# Substitutions in a nanobody against translation initiation factor IF-3

The target is translation initiation factor IF-3 from a Verrucomicrobiota bacterium: MKARVNLQIRAPEVRLVSENGKDLGLFSREQALEMVRRRGEDLVEIGPEAVPPVCQMIDYGKYRYRLQEARKGRSAT

The starting nanobody, numbered sequentially along its chain, is: QVQLQESGGGLVQPGGSLRLSCAASGSSIRINNVGWYRQAPGKQREPVAISPAFSSIFYAEPVKGRFTISRDNAQNKVYLQMNSLKPEDTAVYYCWLYSIVLLRGSWGQGTQVTVSS

Backbone model:
Amino acid sequence: MKARVNLQIRAPEVRLVSENGKDLGLFSREQALEMVRRRGEDLVEIGPEAVPPVCQMIDYGKYRYRLQEARKGRSAT
Amino acid sequence: QVQLQESGGGLVQPGGSLRLSCAASGSSIRINNVGWYRQAPGKQREPVAISPAFSSIFYAEPVKGRFTISRDNAQNKVYLQMNSLKPEDTAVYYCWLYSIVLLRGSWGQGTQVTVSS
Repeated sequence: MKARVNLQIRAPEVRLVSENGKDLGLFSREQALEMVRRRGEDLVEIGPEAVPPVCQMIDYGKYRYRLQEARKGRSAT
Repeated sequence: QVQLQESGGGLVQPGGSLRLSCAASGSSIRINNVGWYRQAPGKQREPVAISPAFSSIFYAEPVKGRFTISRDNAQNKVYLQMNSLKPEDTAVYYCWLYSIVLLRGSWGQGTQVTVSS
């Protein structure tokens, strides 16, 4: 399985996790997408092998930036 | 390619503690999501804790406050400290690594945890 963001998430139901890691329970895909849209956040599938998949509400742009910086730091060493 | 090897499972009394370890090779844990899943007899494998590389840790509700996932990036290891263990925690515990670059997950072979008086 592969990680998915926002519309790439196809599961009809997800276990929704807040930005702080709190388990918010089970939500439909549509409900979860609406919640992140309202908050200006993204829905990220952090646990694709769970049933239903575990998805976290985070700022994916910041997440990607941190990943890129970590990879640069590894190269700089 | 990625290999995960768990250790630290065993038999413990209710209220006891165990520390699971997972040694990863073939990929660095630093930039990946890591976690622990468990599977009790007759049940589906379920997430216990997920530490995404660059976001907050998720704990499943039944273990929150009792279990702690942690990383040692230098030794490329993942840990699960399990406190206040209950009989319902009895399961095979699997280390998990998700490569956010390859979009691919890897599993360990599992370690048995049995909580019984």

Nothing here is measured by experiment; all structures and binding effects are computational predictions.

## Step 1

What does p.Phe58Leu do to the starting design?

Predicted binding is greatly reduced. The binder's Phe58, in CDR2, rests against target Arg15, Val17, Asp23 and Val54, whereas the leucine variant has no reliable docking arrangement. This patch probably needs a broad aromatic face, so Phe58 stays.

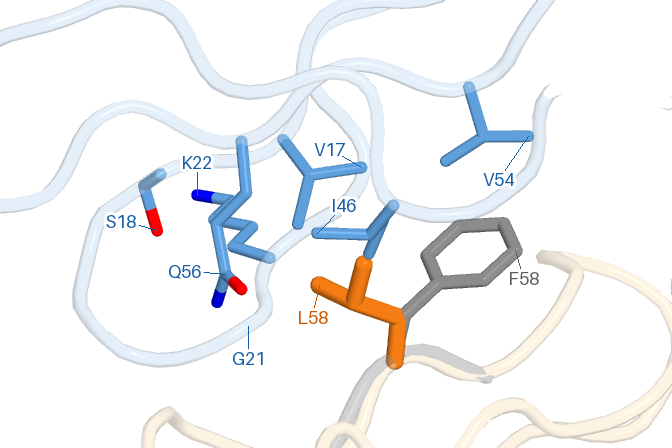
p.Phe58Leu overlaid on the earlier pose, with the old side chain gray, the new one orange and target residues, including Val17 and Val54, blue. The close-ups each come from a single predicted structure, whose polar contacts are dashed; only those that persist from model to model count as bonds in the text.

## Step 2

How does p.Pro52Ile fare?

It is strongly disfavored by the calculation. Pro52 of CDR2 touches target Ile46, and with isoleucine the binder cannot be placed confidently. Both side chains are nonpolar, which suggests that proline's compact ring or its restraint on the backbone matters.

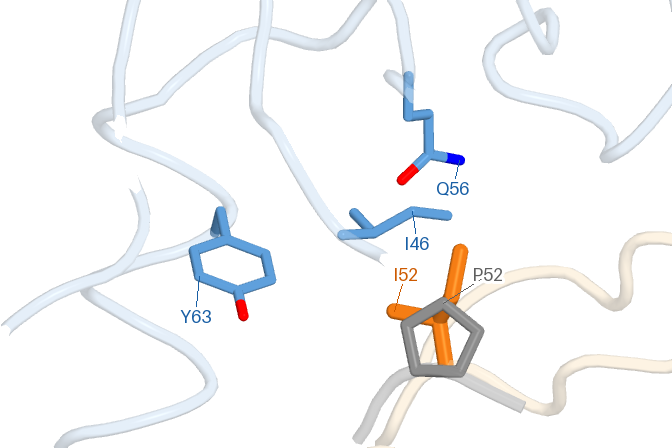
p.Pro52Ile beside target Ile46, Gln56 and Tyr63.

## Step 3

What follows from adding a hydroxyl through p.Phe54Tyr?

The substitution is predicted to be deleterious. Phe54 of CDR2 lies against Tyr63, Arg66, Leu67 and Ala70 on a target helix, and its backbone hydrogen-bonds to that arginine. The variant's placement is uncertain; the extra length or polarity may suit this largely nonpolar surface poorly.

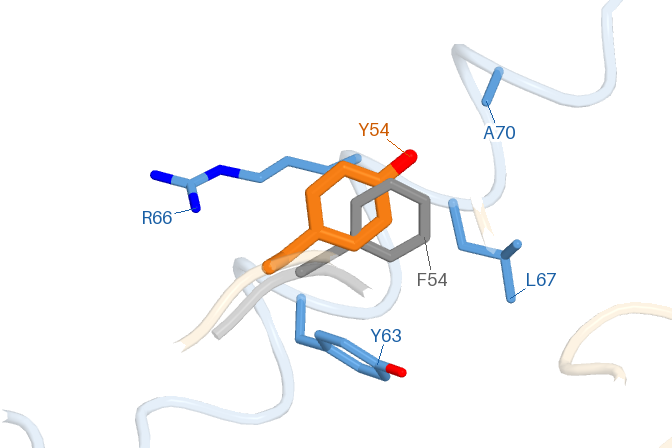
p.Phe54Tyr with target Tyr63, Arg66, Leu67 and Ala70.

## Step 4

In CDR3, what is the effect of p.Tyr98Arg?

There is a large predicted loss. The binder's Tyr98 sits against target Pro48, while arginine yields no dependable complex. Aromatic rings pair well with proline, and a flexible, charged chain is probably a poor replacement.

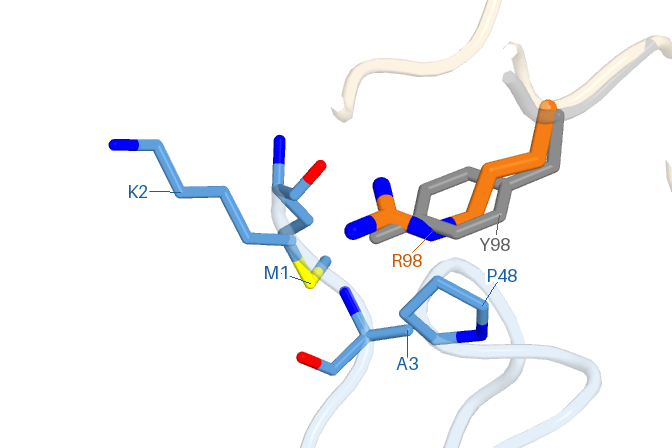
p.Tyr98Arg overlaid on the earlier pose, near target Met1, Lys2, Ala3 and Pro48.

## Step 5

How does the polar exchange p.Ser55Asn turn out?

It is predicted to be strongly deleterious. Ser55 of CDR2 hydrogen-bonds to target Gln56 and fits against target Ile58 and Tyr63. Asparagine can also form hydrogen bonds, but no convincing pose emerges, perhaps because its amide needs more room.

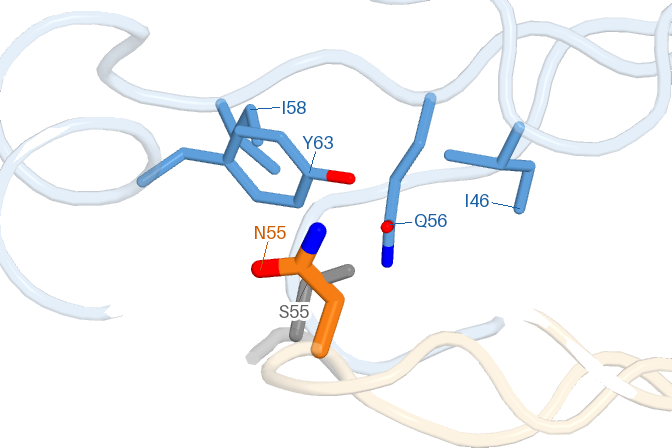
p.Ser55Asn among target Ile46, Gln56, Ile58 and Tyr63.

## Step 6

What happens with p.Ile50Tyr?

Predicted binding is sharply reduced, so the starting sequence remains the working design. Ile50 of CDR2 meets Ile46 and Val54 on the target's strands. Tyrosine leaves the docking unresolved, plausibly because a long ring with a polar tip fits badly against these aliphatic residues.

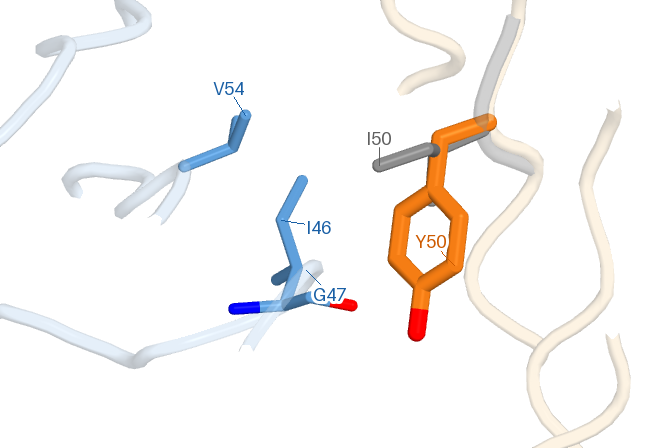
p.Ile50Tyr overlaid on the earlier pose, with target Ile46, Gly47 and Val54.

## Step 7

What does the calculation make of p.Phe54Val?

The substitution is favored and enters the working design. Valine keeps the contacts with target Tyr63, Arg66 and Leu67, but gives up Ala70 and the backbone hydrogen bond. Elsewhere, binder Ile31 loses target Leu67, and binder Ile50 loses target Ile46.

These losses do not explain the gain. Together with step 3, the result suggests that a compact nonpolar side chain sits more comfortably against the helix than a ring does.

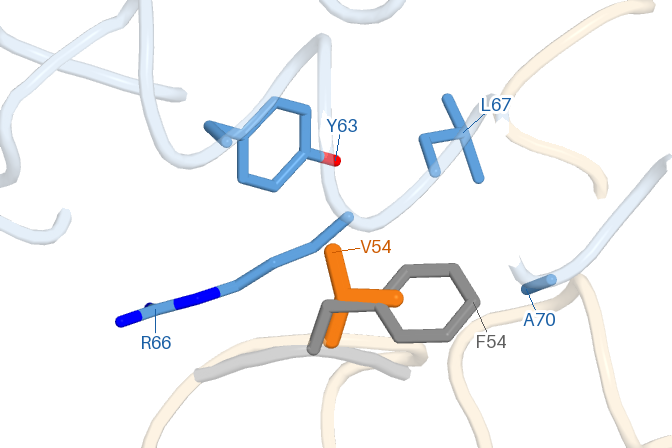
p.Phe54Val with target Tyr63, Arg66, Leu67 and Ala70.

## Step 8

In CDR1, what comes of p.Ile31Val?

Predicted binding is essentially unchanged, and Ile31 stays. In the working design it touches target Ala70, Arg71 and Arg74. Valine loses Arg74, while binder Leu103 picks up target Arg4. The extra carbon of isoleucine appears to matter little.

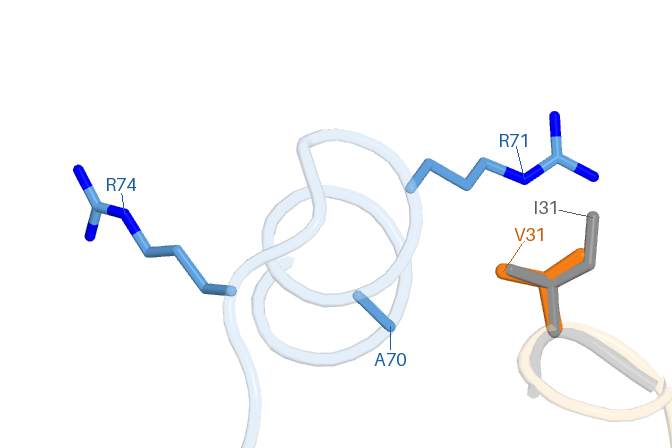
p.Ile31Val near target Ala70, Arg71 and Arg74.

## Step 9

How does p.Tyr98Arg behave now that the binder carries Val54?

The calculation again strongly disfavors it. The ring that meets target Pro48 is gone, and the complex cannot be modelled with confidence. The apparent preference for tyrosine thus survives the change in CDR2.

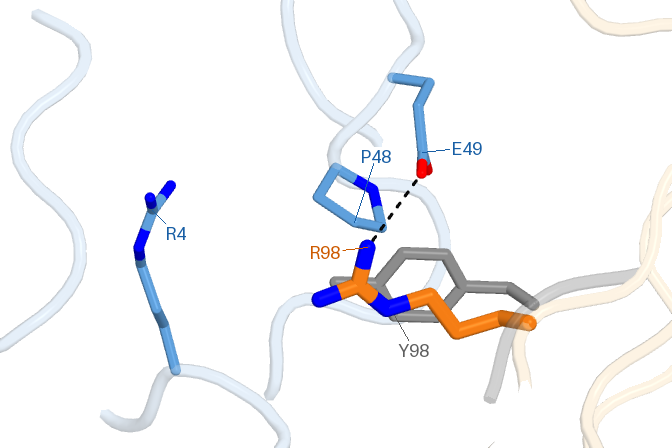
p.Tyr98Arg near target Arg4, Pro48 and Glu49.

## Step 10

What results from p.Ser56Arg + p.Phe58Val?

The pair brings a large predicted loss. Binder Ser56 hydrogen-bonds to the backbone of target Glu19, touches target Asn20, and bonds through its own backbone to target Gln56. Binder Phe58 covers the patch around target Val17. The variant docks differently, with neither new residue in lasting contact. Crowding at 56, loss of the ring at 58, or both could be responsible.

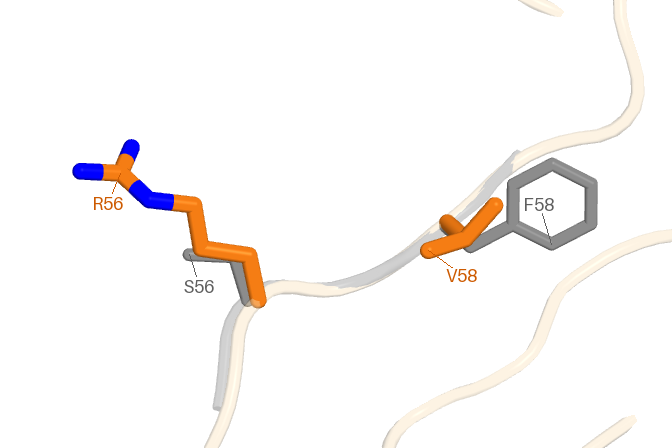
p.Ser56Arg + p.Phe58Val, with the old binder overlaid on the new pose and no target residue near enough to draw.

## Step 11

What is the effect of p.Phe58Trp?

Predicted binding is improved, and the working design adopts Trp58. Tryptophan retains the contacts with target Arg15, Val17, Asp23 and Val54 and adds a hydrogen bond to Asp23. Its indole offers a wide face and an NH donor, which could explain why it surpasses phenylalanine while leucine falls far short.

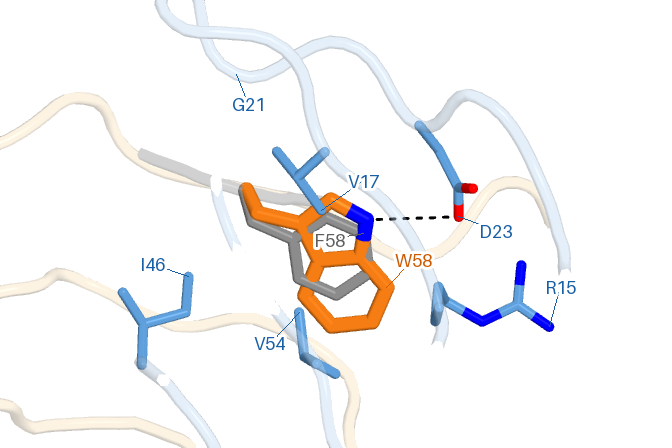
p.Phe58Trp with target residues including Arg15, Val17, Asp23 and Val54.

## Step 12

How does p.Asn33Phe + p.Ser55Asn compare with the working design?

It is predicted to be highly deleterious. Asn33 of CDR1 hydrogen-bonds to the backbone of target Ile46, and binder Ser55 to target Gln56; the variant has no trustworthy pose. Phenylalanine's side chain cannot supply such a bond, but p.Ser55Asn is already disfavored alone in step 5, so the cost of Phe33 is unknown.

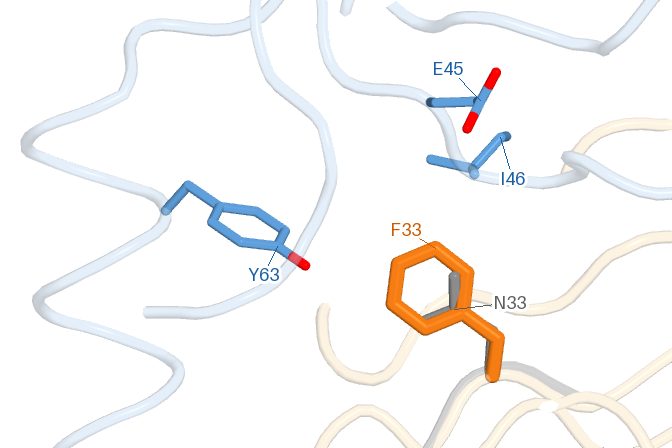
p.Asn33Phe overlaid on the earlier pose, beside target Glu45, Ile46 and Tyr63.

## Step 13

In CDR3, what does p.Ile100Met + p.Val101Thr do?

It gives a predicted gain, and both substitutions are carried forward. Like isoleucine, Met100 touches target Ala3 and Tyr63 and pairs backbone to backbone with Ala3, but it exchanges target Leu67 for Val44. Binder residue 101 only grazes target Lys2 and Arg71, before and after.

Elsewhere, binder Asn33 and the backbone of binder Ala53 gain hydrogen bonds to target Tyr63. Binder Ile31 regains target Leu67, while binder Trp96 loses its hydrogen bond to target Glu49. Flexible methionine may let the loops settle around Tyr63, although neither substitution is tested alone.

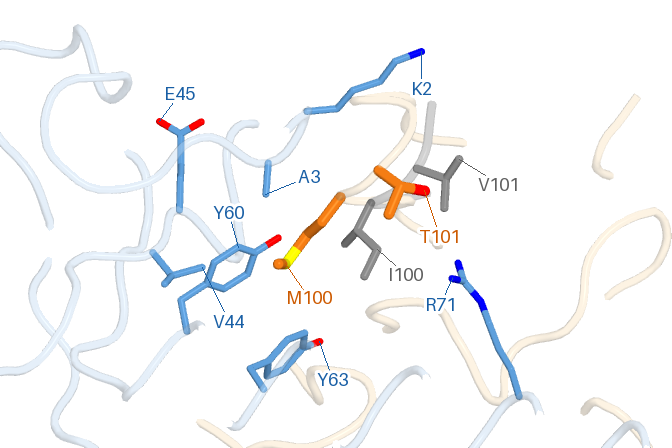
p.Ile100Met + p.Val101Thr with target residues including Lys2, Ala3, Val44, Tyr63 and Arg71.

## Step 14

What is the outcome of p.Ser56Thr + p.Tyr98Ala?

Predicted binding is greatly reduced. Thr56 preserves serine's contacts, but Ala98 loses target Pro48 and merely brushes target Met1. Binder Ile31 leaves target Leu67, and the hydrogen bonds from binder Asn33 to target Ile46 and binder Ala53 to target Tyr63 disappear. The backbone of binder Gly105 gains one to target Glu49. The missing ring seems the likelier cause, though threonine may contribute.

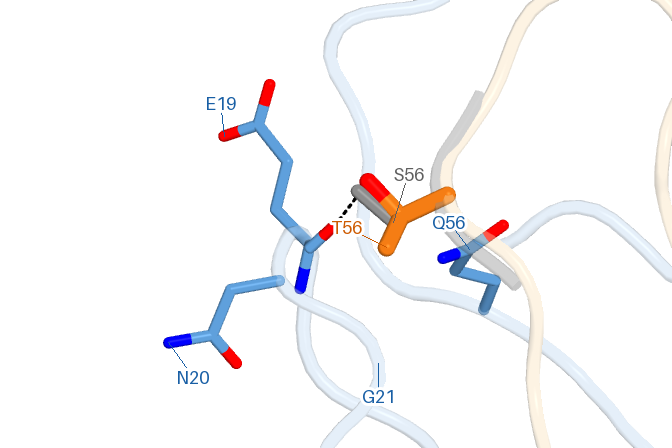
p.Ser56Thr beside target Glu19, Asn20, Gly21 and Gln56.

## Step 15

How does p.Ser28Asn + p.Tyr98Asp fare?

The calculation disfavors it. Ser28 of CDR1 touches target Arg74 and binder Tyr98 touches target Pro48, but neither replacement holds a stable contact. The same Asn33 and Ala53 bonds vanish as in step 14, and binder Trp96 leaves target Gly47. This fits a role for Tyr98 in supporting the wider interface, although the two substitutions cannot be separated.

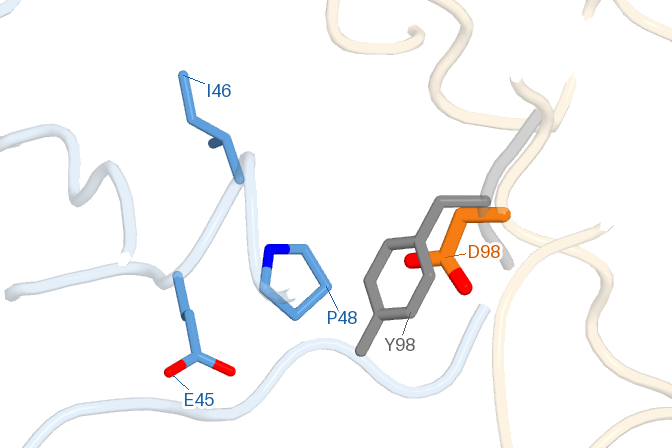
p.Tyr98Asp near target Glu45, Ile46 and Pro48.

## Step 16

What follows from p.Arg30Val?

It is predicted to be roughly neutral, and the working design keeps Arg30. This CDR1 arginine hydrogen-bonds to the backbone of target Ala70 and lies against target Arg74. Valine simply rests on Ala70, so either that packing compensates or the original contacts contribute little.

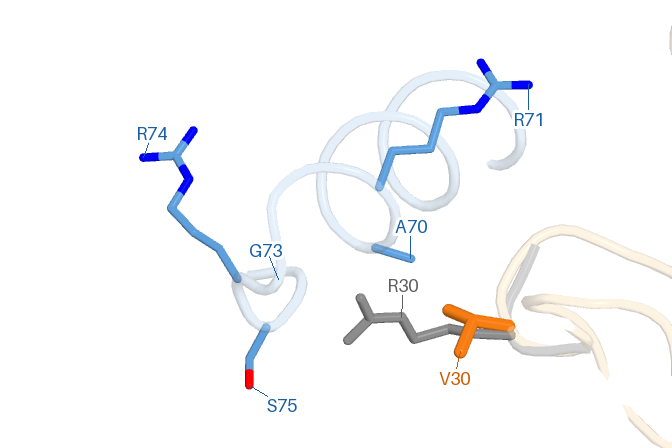
p.Arg30Val near target residues including Ala70, Arg71 and Arg74.

## The resulting design and what the target wants

The best design comes from step 13 and carries p.Phe54Val + p.Phe58Trp + p.Ile100Met + p.Val101Thr. Its predicted binding is greatly improved over the start, and its interface is modelled with confidence.

Its sequence is: QVQLQESGGGLVQPGGSLRLSCAASGSSIRINNVGWYRQAPGKQREPVAISPAVSSIWYAEPVKGRFTISRDNAQNKVYLQMNSLKPEDTAVYYCWLYSMTLLRGSWGQGTQVTVSS

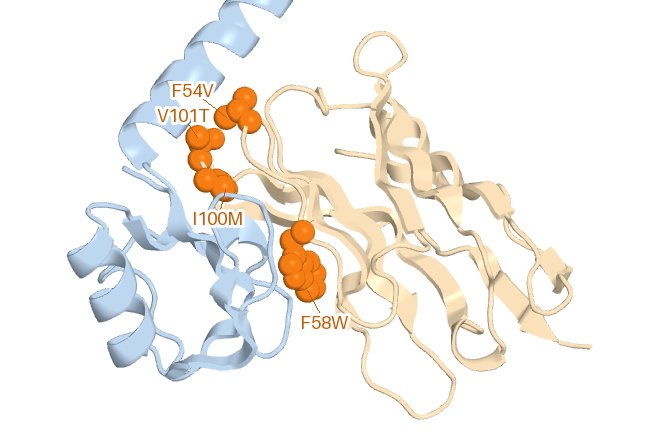
The whole final complex, with the target pale blue, the binder pale orange and side chains that differ from the start as orange spheres.

In the binder's CDR2, the predictions favor a broad aromatic at 58, preferably tryptophan, to cover target Val17 and hydrogen-bond to target Asp23. They also favor compact, nonpolar valine at 54 against the target helix. Binder Ile50 and Pro52 are best kept against target Ile46, as are the small serines at 55 and 56 beside target Gln56.

In CDR3, they favor Tyr98 on target Pro48, and Met100 together with Thr101, the methionine reaching target Ala3, Val44 and Tyr63. In CDR1, Asn33 supplies hydrogen bonds to target Ile46 and Tyr63, while positions 30 and 31 each tolerate valine.

The predictions argue against tyrosine at binder positions 50 or 54, isoleucine at 52, asparagine at 55, and removal of the aromatic ring at 58 or 98.